Q: The target is a GreA/GreB transcription elongation factor C-terminal domain-containing protein from the Parcubacteria group, and the binder is a 63-residue minibinder.

Target sequence: MDNLKKSVVSAVIVEIELMISTAEKERQKAIEESQYHKGAMESCYDTFKEEAQYLMAAQDLRIRDLSGTVSALKVLLSKPIIQKERIEPSALVEIEDADNGTRSTYLILSEGGGISCSIDGRSVFTISVTSPLARVLIGLRSGGDVELNVGTTKKYFTVVSVS

Starting binder: GLTETEAEILRDIQYEDNKRFISKFKEFFKGASKKQRKLYVKVIKQILKDHPELEEEIEKLLN

Backbone model:
Amino acid sequence: MDNLKKSVVSAVIVEIELMISTAEKERQKAIEESQYHKGAMESCYDTFKEEAQYLMAAQDLRIRDLSGTVSALKVLLSKPIIQKERIEPSALVEIEDADNGTRSTYLILSEGGGISCSIDGRSVFTISVTSPLARVLIGLRSGGDVELNVGTTKKYFTVVSVS
Amino acid sequence: GLTETEAEILRDIQYEDNKRFISKFKEFFKGASKKQRKLYVKVIKQILKDHPELEEEIEKLLN
Repeated sequence: MDNLKKSVVSAVIVEIELMISTAEKERQKAIEESQYHKGAMESCYDTFKEEAQYLMAAQDLRIRDLSGTVSALKVLLSKPIIQKERIEPSALVEIEDADNGTRSTYLILSEGGGISCSIDGRSVFTISVTSPLARVLIGLRSGGDVELNVGTTKKYFTVVSVS
Repeated sequence: GLTETEAEILRDIQYEDNKRFISKFKEFFKGASKKQRKLYVKVIKQILKDHPELEEEIEKLLN
């Protein structure tokens, strides 16, 4: 379990660094497109410049948030895993579907929800602390009951493990 | 692959994460004029073009 959590965190860092790289490339493309129009017409140049500034700001906000998550995860990797009973941010949580026994695994993050990765054939998903699933999970322990709306259906799960 | 339930949970997670991004963008640019809001709504639509389910949330930025 401790090795699994470190493997999951490492894989998530890689995925987030790819997302950062993509956002940096999109930011650079906006700068280049703005500069391409610089010599066309003054009124058109002012509009493209302002659009580029908003695109740059949007990408900078994404990059800042994701970089903060990477930094926090790297700190987590540098420390011994401390067992905690209650689910809190940074927890790796396994839940079991009450209907069919299917298990799913989630890493709770402040930012960077919605990432999926596979570790030794096991699917793991990231969820942000603000997601509906994380809101019902935080504070629970192994054996805790979860009720969640999934699409139009209400589903029930049990917390199997917390690490 | 993903089960139907896992796929729906992942979609809900991604939806909430993108709503949070939209909210942070709105806060970062609070005080923007109507003209400025039309412009950055255009930018956010481009960034989130693969997520048409967010269109209503993005349009709220114009208000």

How does this design sit?

A: Every structure and binding outcome here is computed, not measured. The binder's first helix runs from a hydrophobic patch on the target's strands, past its Gly112 to Gly114 loop, to a target helix bearing Ala58 and Asp65. The binder's second helix lies against target Glu50, Glu51, Tyr54 and Leu55. This design is the first reference. Each candidate is built from the current reference and replaces it only if predicted binding improves.

Q: What happens with Asp17 to Glu and Gln36 to Glu in the binder?

A: Asp17 rests against target Gly113, and Gln36 against target Tyr54. Predicted binding is improved, and both changes enter the reference. Those contacts persist, and Glu17 adds a hydrogen bond to target Ser128. Its longer reach may help, though neither change is tested alone.

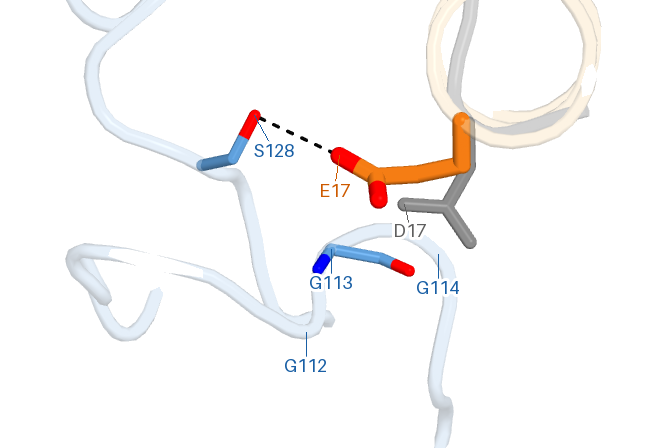
Asp17 to Glu, with the old side chain gray, the new one orange, and target Gly112, Gly113, Gly114 and Ser128 blue. Throughout, dashed lines are the polar contacts of just the one model drawn; some don't hold up in repeat predictions, and the text doesn't count them.

Q: And Glu16 to Val with Phe28 to Tyr?

A: Glu16 only grazes target Pro132, as Phe28 does target Ala57 and Leu61. Predicted binding is essentially unchanged, so the reference stays. Val16 remains marginal, while Tyr28 settles against target Leu61, probably too modest a difference to matter.

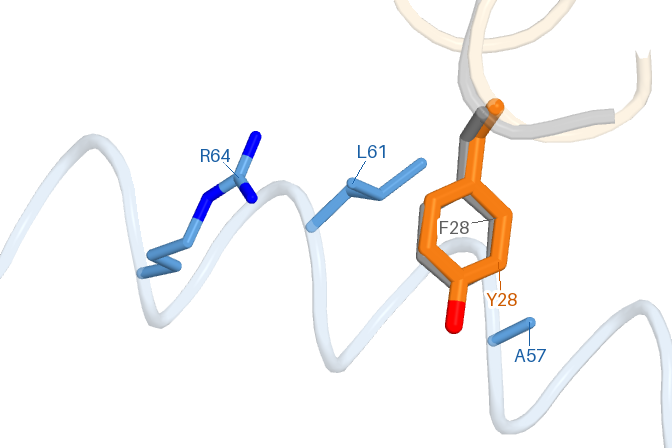
Phe28 to Tyr, beside target Ala57, Leu61 and Arg64.

Q: What about Glu17 to Met and Ile47 to Val?

A: Glu17 meets target Gly113 and Ser128, and Ile47 meets target Leu55. The predicted effect is negative. Met17 lies along target Gly112 and Gly113 without the serine hydrogen bond, and Val47 contacts target Arg62 instead of the leucine. Either lost interaction could be responsible.

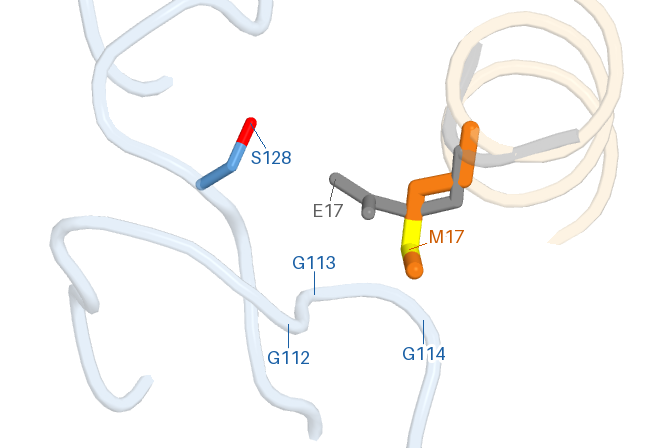
Glu17 to Met, near target Gly112 to Gly114 and Ser128.

Q: How does Glu16 to Lys fare with Lys42 to Asn?

A: Glu16 sits at the fringe near target Pro132, while Lys42 forms a salt bridge with target Glu51. Predicted binding is sharply reduced. The binder cannot be placed reliably, so new contacts are unknown, but neutral asparagine cannot supply that bridge.

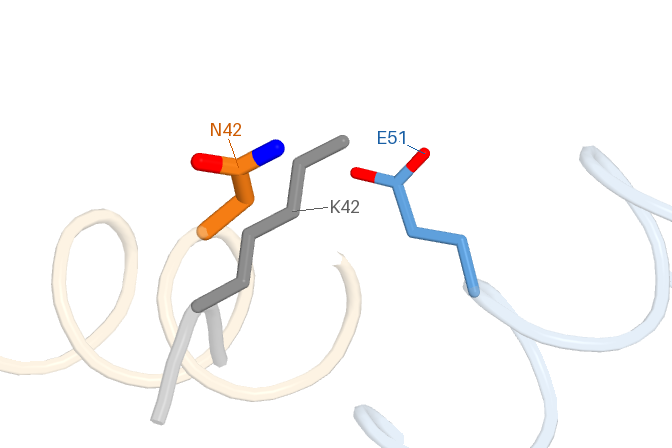
Lys42 to Asn, with target Glu51.

Q: Suppose the changes are Glu36 to Met and Lys42 to Met?

A: Glu36 leans on target Tyr54, and Lys42 pairs with target Glu51. This is predicted to be harmful. Met36 reaches target Glu50 and Tyr54, but Met42 hardly meets target Glu51. The added packing apparently cannot replace a charge pair.

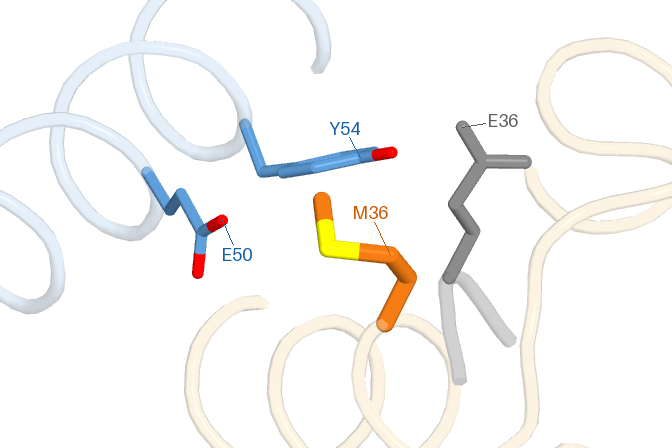
Glu36 to Met, beside target Glu50 and Tyr54.

Q: What comes of Glu6 to Arg and Glu17 to Asp?

A: Glu6 touches target Ser104, and Glu17 touches target Gly113 and bonds to Ser128. The predicted effect is strongly negative, leaving no trustworthy arrangement to inspect. Reversing one charge and shortening the other side chain may both contribute.

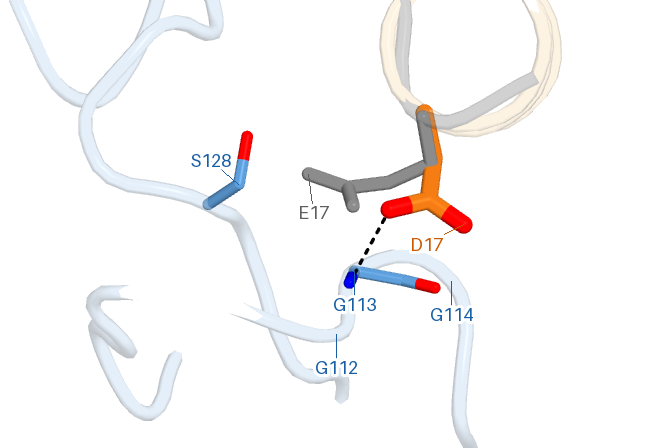
Glu17 to Asp, with target Gly112 to Gly114 and Ser128.

Q: And Leu39 to Lys with Val43 to Ala?

A: Leu39 lies against target Glu50 and Tyr54, and Val43 against target Tyr54 and Leu55. The pair is predicted to be helpful and joins the reference. Both positions keep those neighbors, and Lys39 adds a salt bridge to target Glu50. Lysine plausibly suits this spot because its carbon chain covers the ring while its tip meets the acid. Elsewhere, binder Glu17 loses its bond to target Ser128 and nears the like-charged target Asp65, so that bond seems dispensable.

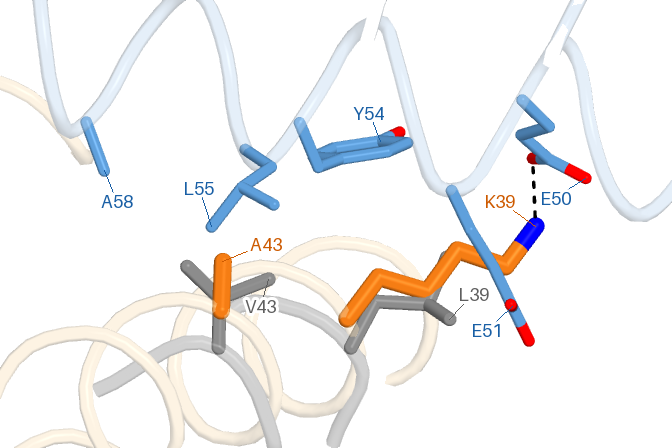
Val43 to Ala and Leu39 to Lys, facing target Glu50, Glu51, Tyr54 and Leu55.

Q: What about Ile9 to Val, Gln14 to Ala and Glu17 to Asn?

A: Ile9 nestles among target Tyr106, Leu148 and Val150, while Gln14 and Glu17 hydrogen-bond to the target backbone at Gly114 and Gly113, respectively. Predicted binding is reduced. Asn17 keeps its bond, but Val9 shifts to target Leu133 and Ala14 has no stable partner. The smaller side chains probably leave the patch and loop poorly covered.

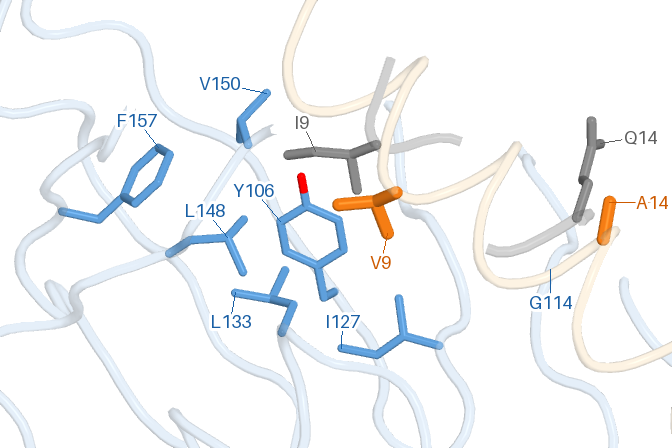
Ile9 to Val and Gln14 to Ala, with target Tyr106, Gly114, Leu133, Leu148 and Val150.

Q: How about Asp12 to Ser, Tyr40 to Met and Ile47 to Gln?

A: Asp12 skims the target around Val150, Tyr40 meets target Tyr54, and Ile47 covers target Leu55, Ala58 and Gln59. Together the changes are predicted to be harmful. Ser12 makes no lasting contact, and Met40 retains the tyrosine. Gln47 hydrogen-bonds to target Gln59 but leaves Leu55, perhaps a poor trade for hydrophobic contact.

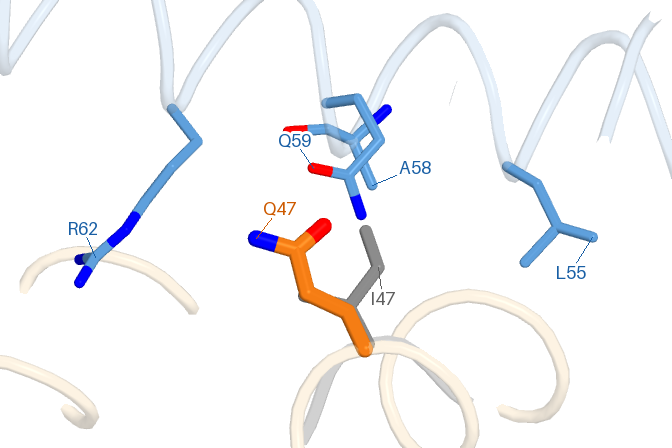
Ile47 to Gln, among target Leu55, Ala58, Gln59 and Arg62.

Q: What do Glu8 to Ser, Gln46 to Met and Leu48 to Ile do?

A: Glu8 contacts target Val150, Gln46 contacts target Leu55, and Leu48 brushes target Arg62. Their replacement reduces predicted binding. All three contacts fade or vanish, and binder Gln14 loses its bond to target Gly114, suggesting a generally looser fit.

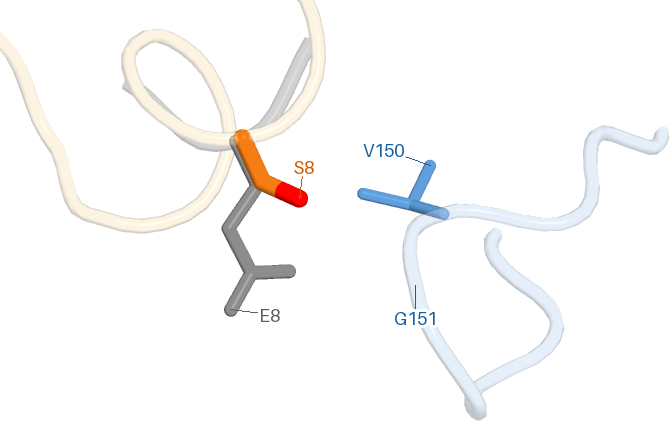
Glu8 to Ser, near target Val150 and Gly151.

Q: And Asp12 to Asn with Arg20 to Ala?

A: Asp12 is peripheral, near target Val150, whereas Arg20 makes a salt bridge with target Asp65. The predicted effect is negative. Neither new residue holds a target contact, and removing a positive charge beside that acid is the likelier cause.

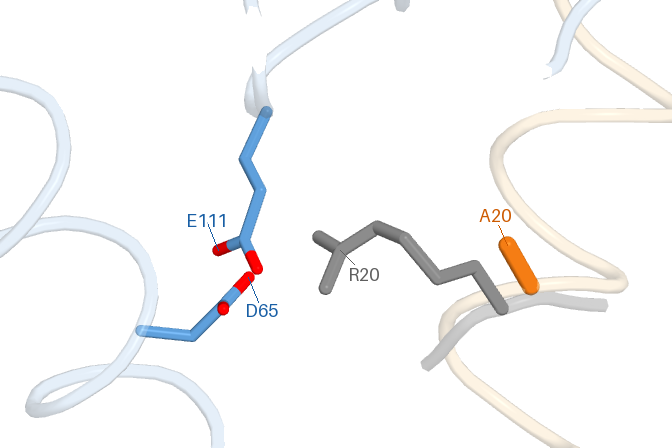
Arg20 to Ala, with target Asp65 and Glu111.

Q: What follows from Glu36 to Asn and Lys42 to Gln?

A: Glu36 now only skirts target Tyr54, and Lys42 still bridges to target Glu51. Predicted binding is reduced. Asn36 gains a hydrogen bond to the tyrosine, but Gln42 disengages, again pointing to the salt bridge.

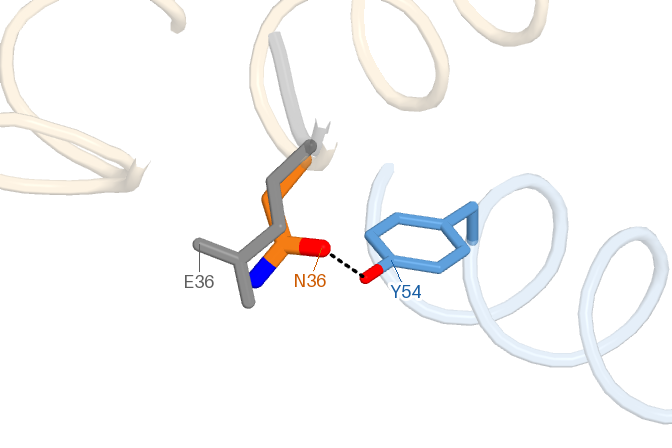
Glu36 to Asn, beside target Tyr54.

Q: Suppose a candidate has Glu6 to Lys, Gln14 to Leu and Glu17 to Tyr?

A: Glu6 lies loosely by target Thr102 to Ser104, while Gln14 and Glu17 bond to the target's glycine loop. This is predicted to be very harmful. Lys6 meets target Phe125, Leu14 target Gly114, and Tyr17 target Met19 and Gly113. Both backbone hydrogen bonds disappear, and bulk is probably a poor substitute against exposed polar backbone.

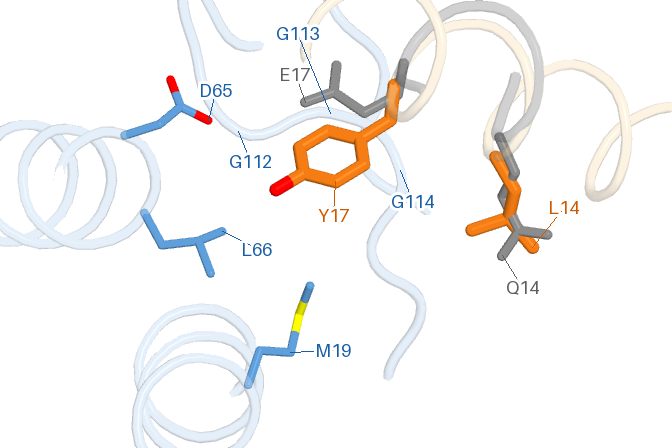
Glu17 to Tyr and Gln14 to Leu, with target Met19, Asp65 and Gly112 to Gly114.

Q: What about Leu2 to Ile, Glu6 to Asp and Glu36 to Leu?

A: Leu2 rests on target Phe125, while Glu6 and Glu36 have only glancing contacts, around target Ser104 and Tyr54. Predicted binding is greatly reduced. Yet Ile2 keeps the phenylalanine, Asp6 hydrogen-bonds to the serine, and Leu36 lies against the tyrosine. The contacts do not explain this result.

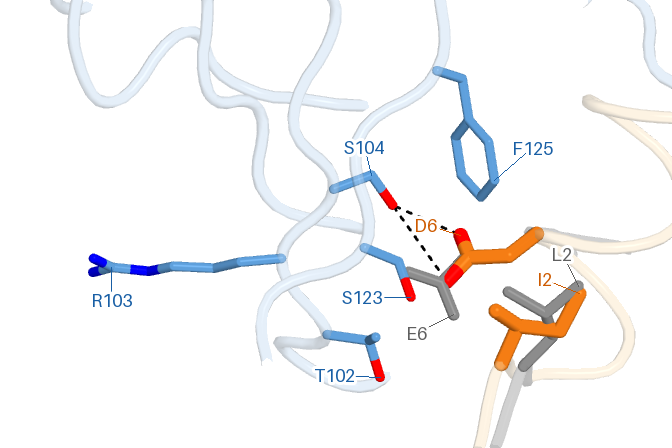
Glu6 to Asp and Leu2 to Ile, near target Thr102, Ser104 and Phe125.

Q: And Leu2 to His, Tyr40 to Glu and Ile47 to Gln?

A: Leu2 and Tyr40 cover target Phe125 and Tyr54, and Ile47 covers target Leu55, Ala58 and Gln59. Here the predicted effect is negative. His2 and Glu40 keep their partners, while Gln47 has just a hydrogen bond to target Gln59. Polar replacements probably suit these largely hydrophobic surfaces less well.

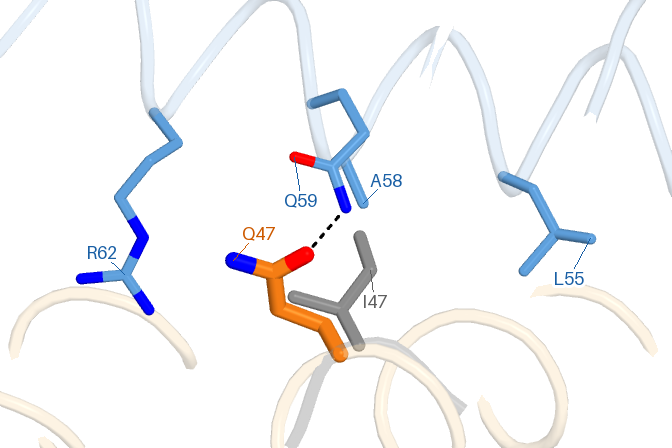
Ile47 to Gln, facing target Leu55, Ala58, Gln59 and Arg62.

Q: How do Glu6 to Asp and Glu17 to Gly fare?

A: Glu6 hovers by target Thr102 to Ser104, and Glu17 lies along target Gly112 and Gly113, bonding to the latter. The combination is predicted to be harmful. Asp6 approaches target Asp97, which may repel it. Gly17 scarcely reaches the loop and may also destabilize its own helix.

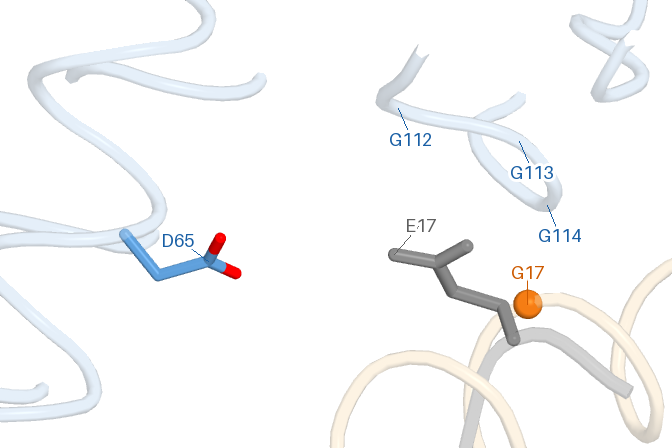
Glu17 to Gly, with target Asp65 and Gly112 to Gly114.

Q: What happens with Phe28 to Ala and Ala43 to Lys?

A: Phe28 now covers target Ala57 and Leu61, and Ala43 sits against target Tyr54 and Leu55. Predicted binding is reduced. Lys43 adds a salt bridge to target Glu51, but Ala28 retains only target Leu61, and binder Gln46 leaves target Leu55. Losing the ring, or crowding from lysine, may outweigh the new bridge.

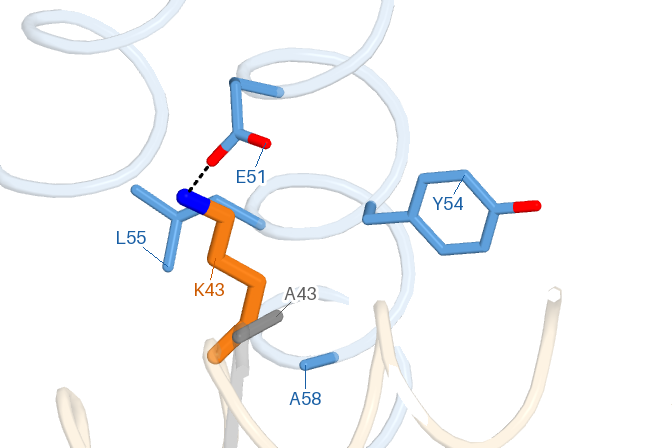
Ala43 to Lys, among target Glu51, Tyr54, Leu55 and Ala58.

Q: What about Glu6 to Gln, Phe25 to Trp and Glu36 to Ala?

A: Glu6 grazes target Thr102 to Ser104, Phe25 rests on target Ala58 and Leu61, and Glu36 brushes target Tyr54. The predicted effect is positive, making this candidate the reference. Gln6 hydrogen-bonds to target Ser104 and the Arg103 backbone, and contacts target Phe125. Trp25 extends its coverage to target Arg62 and bonds to the backbone of target Ala58. Ala36 stays marginal, so the neutral amide and larger ring are plausible contributors, though neither is isolated.

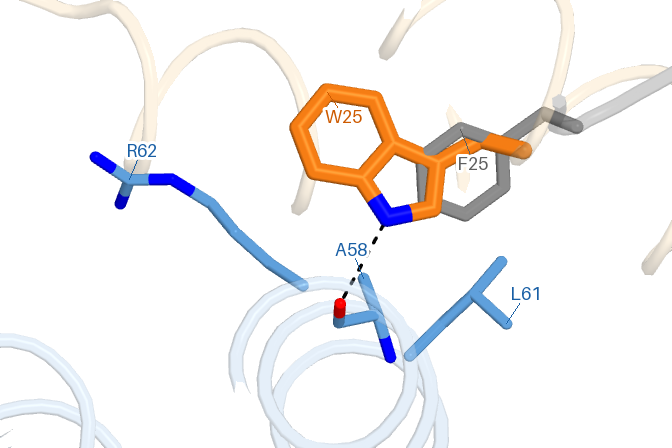
Phe25 to Trp, beside target Ala58, Leu61 and Arg62.

Q: Which design is best overall?

A: That reference, whose predicted binding is greatly improved over the start, with a confidently modelled interface. Its net changes are Glu6 to Gln, Asp17 to Glu, Phe25 to Trp, Gln36 to Ala, Leu39 to Lys and Val43 to Ala.

Final binder: GLTETQAEILRDIQYEENKRFISKWKEFFKGASKKARKKYVKAIKQILKDHPELEEEIEKLLN

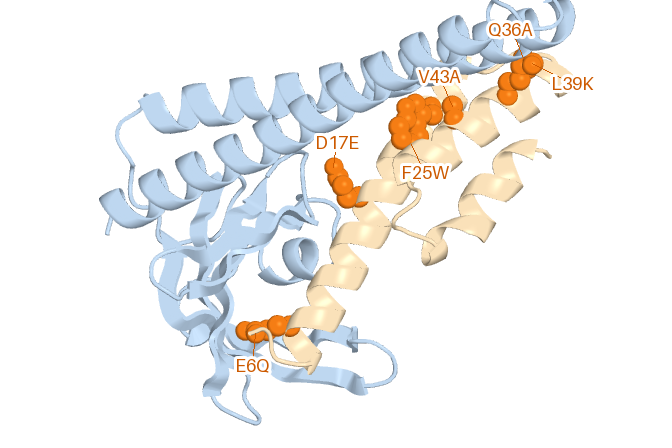
The whole final complex, with the target pale blue, the binder pale orange, and side chains that differ from the start as orange spheres.

Q: What does this target want from a binder?

A: Changes come in groups, so individual preferences are inferences. The predictions favor hydrophobic binder residues at 2, 9, 10 and 13 over the target's strands, with Gln6 supplying hydrogen bonds there and Gln14 and Glu17 against the glycine loop. Along the target helix, they favor binder aromatics at 21, 25, 28, 29 and 40, including tryptophan at 25, plus small Ala43 and hydrophobic Ile47. Positive binder side chains at 20, 24, 39 and 42 complement the target's Glu111, Asp65, Glu50 and Glu51.

The predictions argue against removing the binder's charge at 20 or 42, shrinking its hydrophobic contacts or making them polar, replacing Gln14 or Glu17, and placing aspartate or a positive charge at 6. An extra hydrogen bond or salt bridge often fails to improve predicted binding when existing packing or charge pairs are lost alongside it.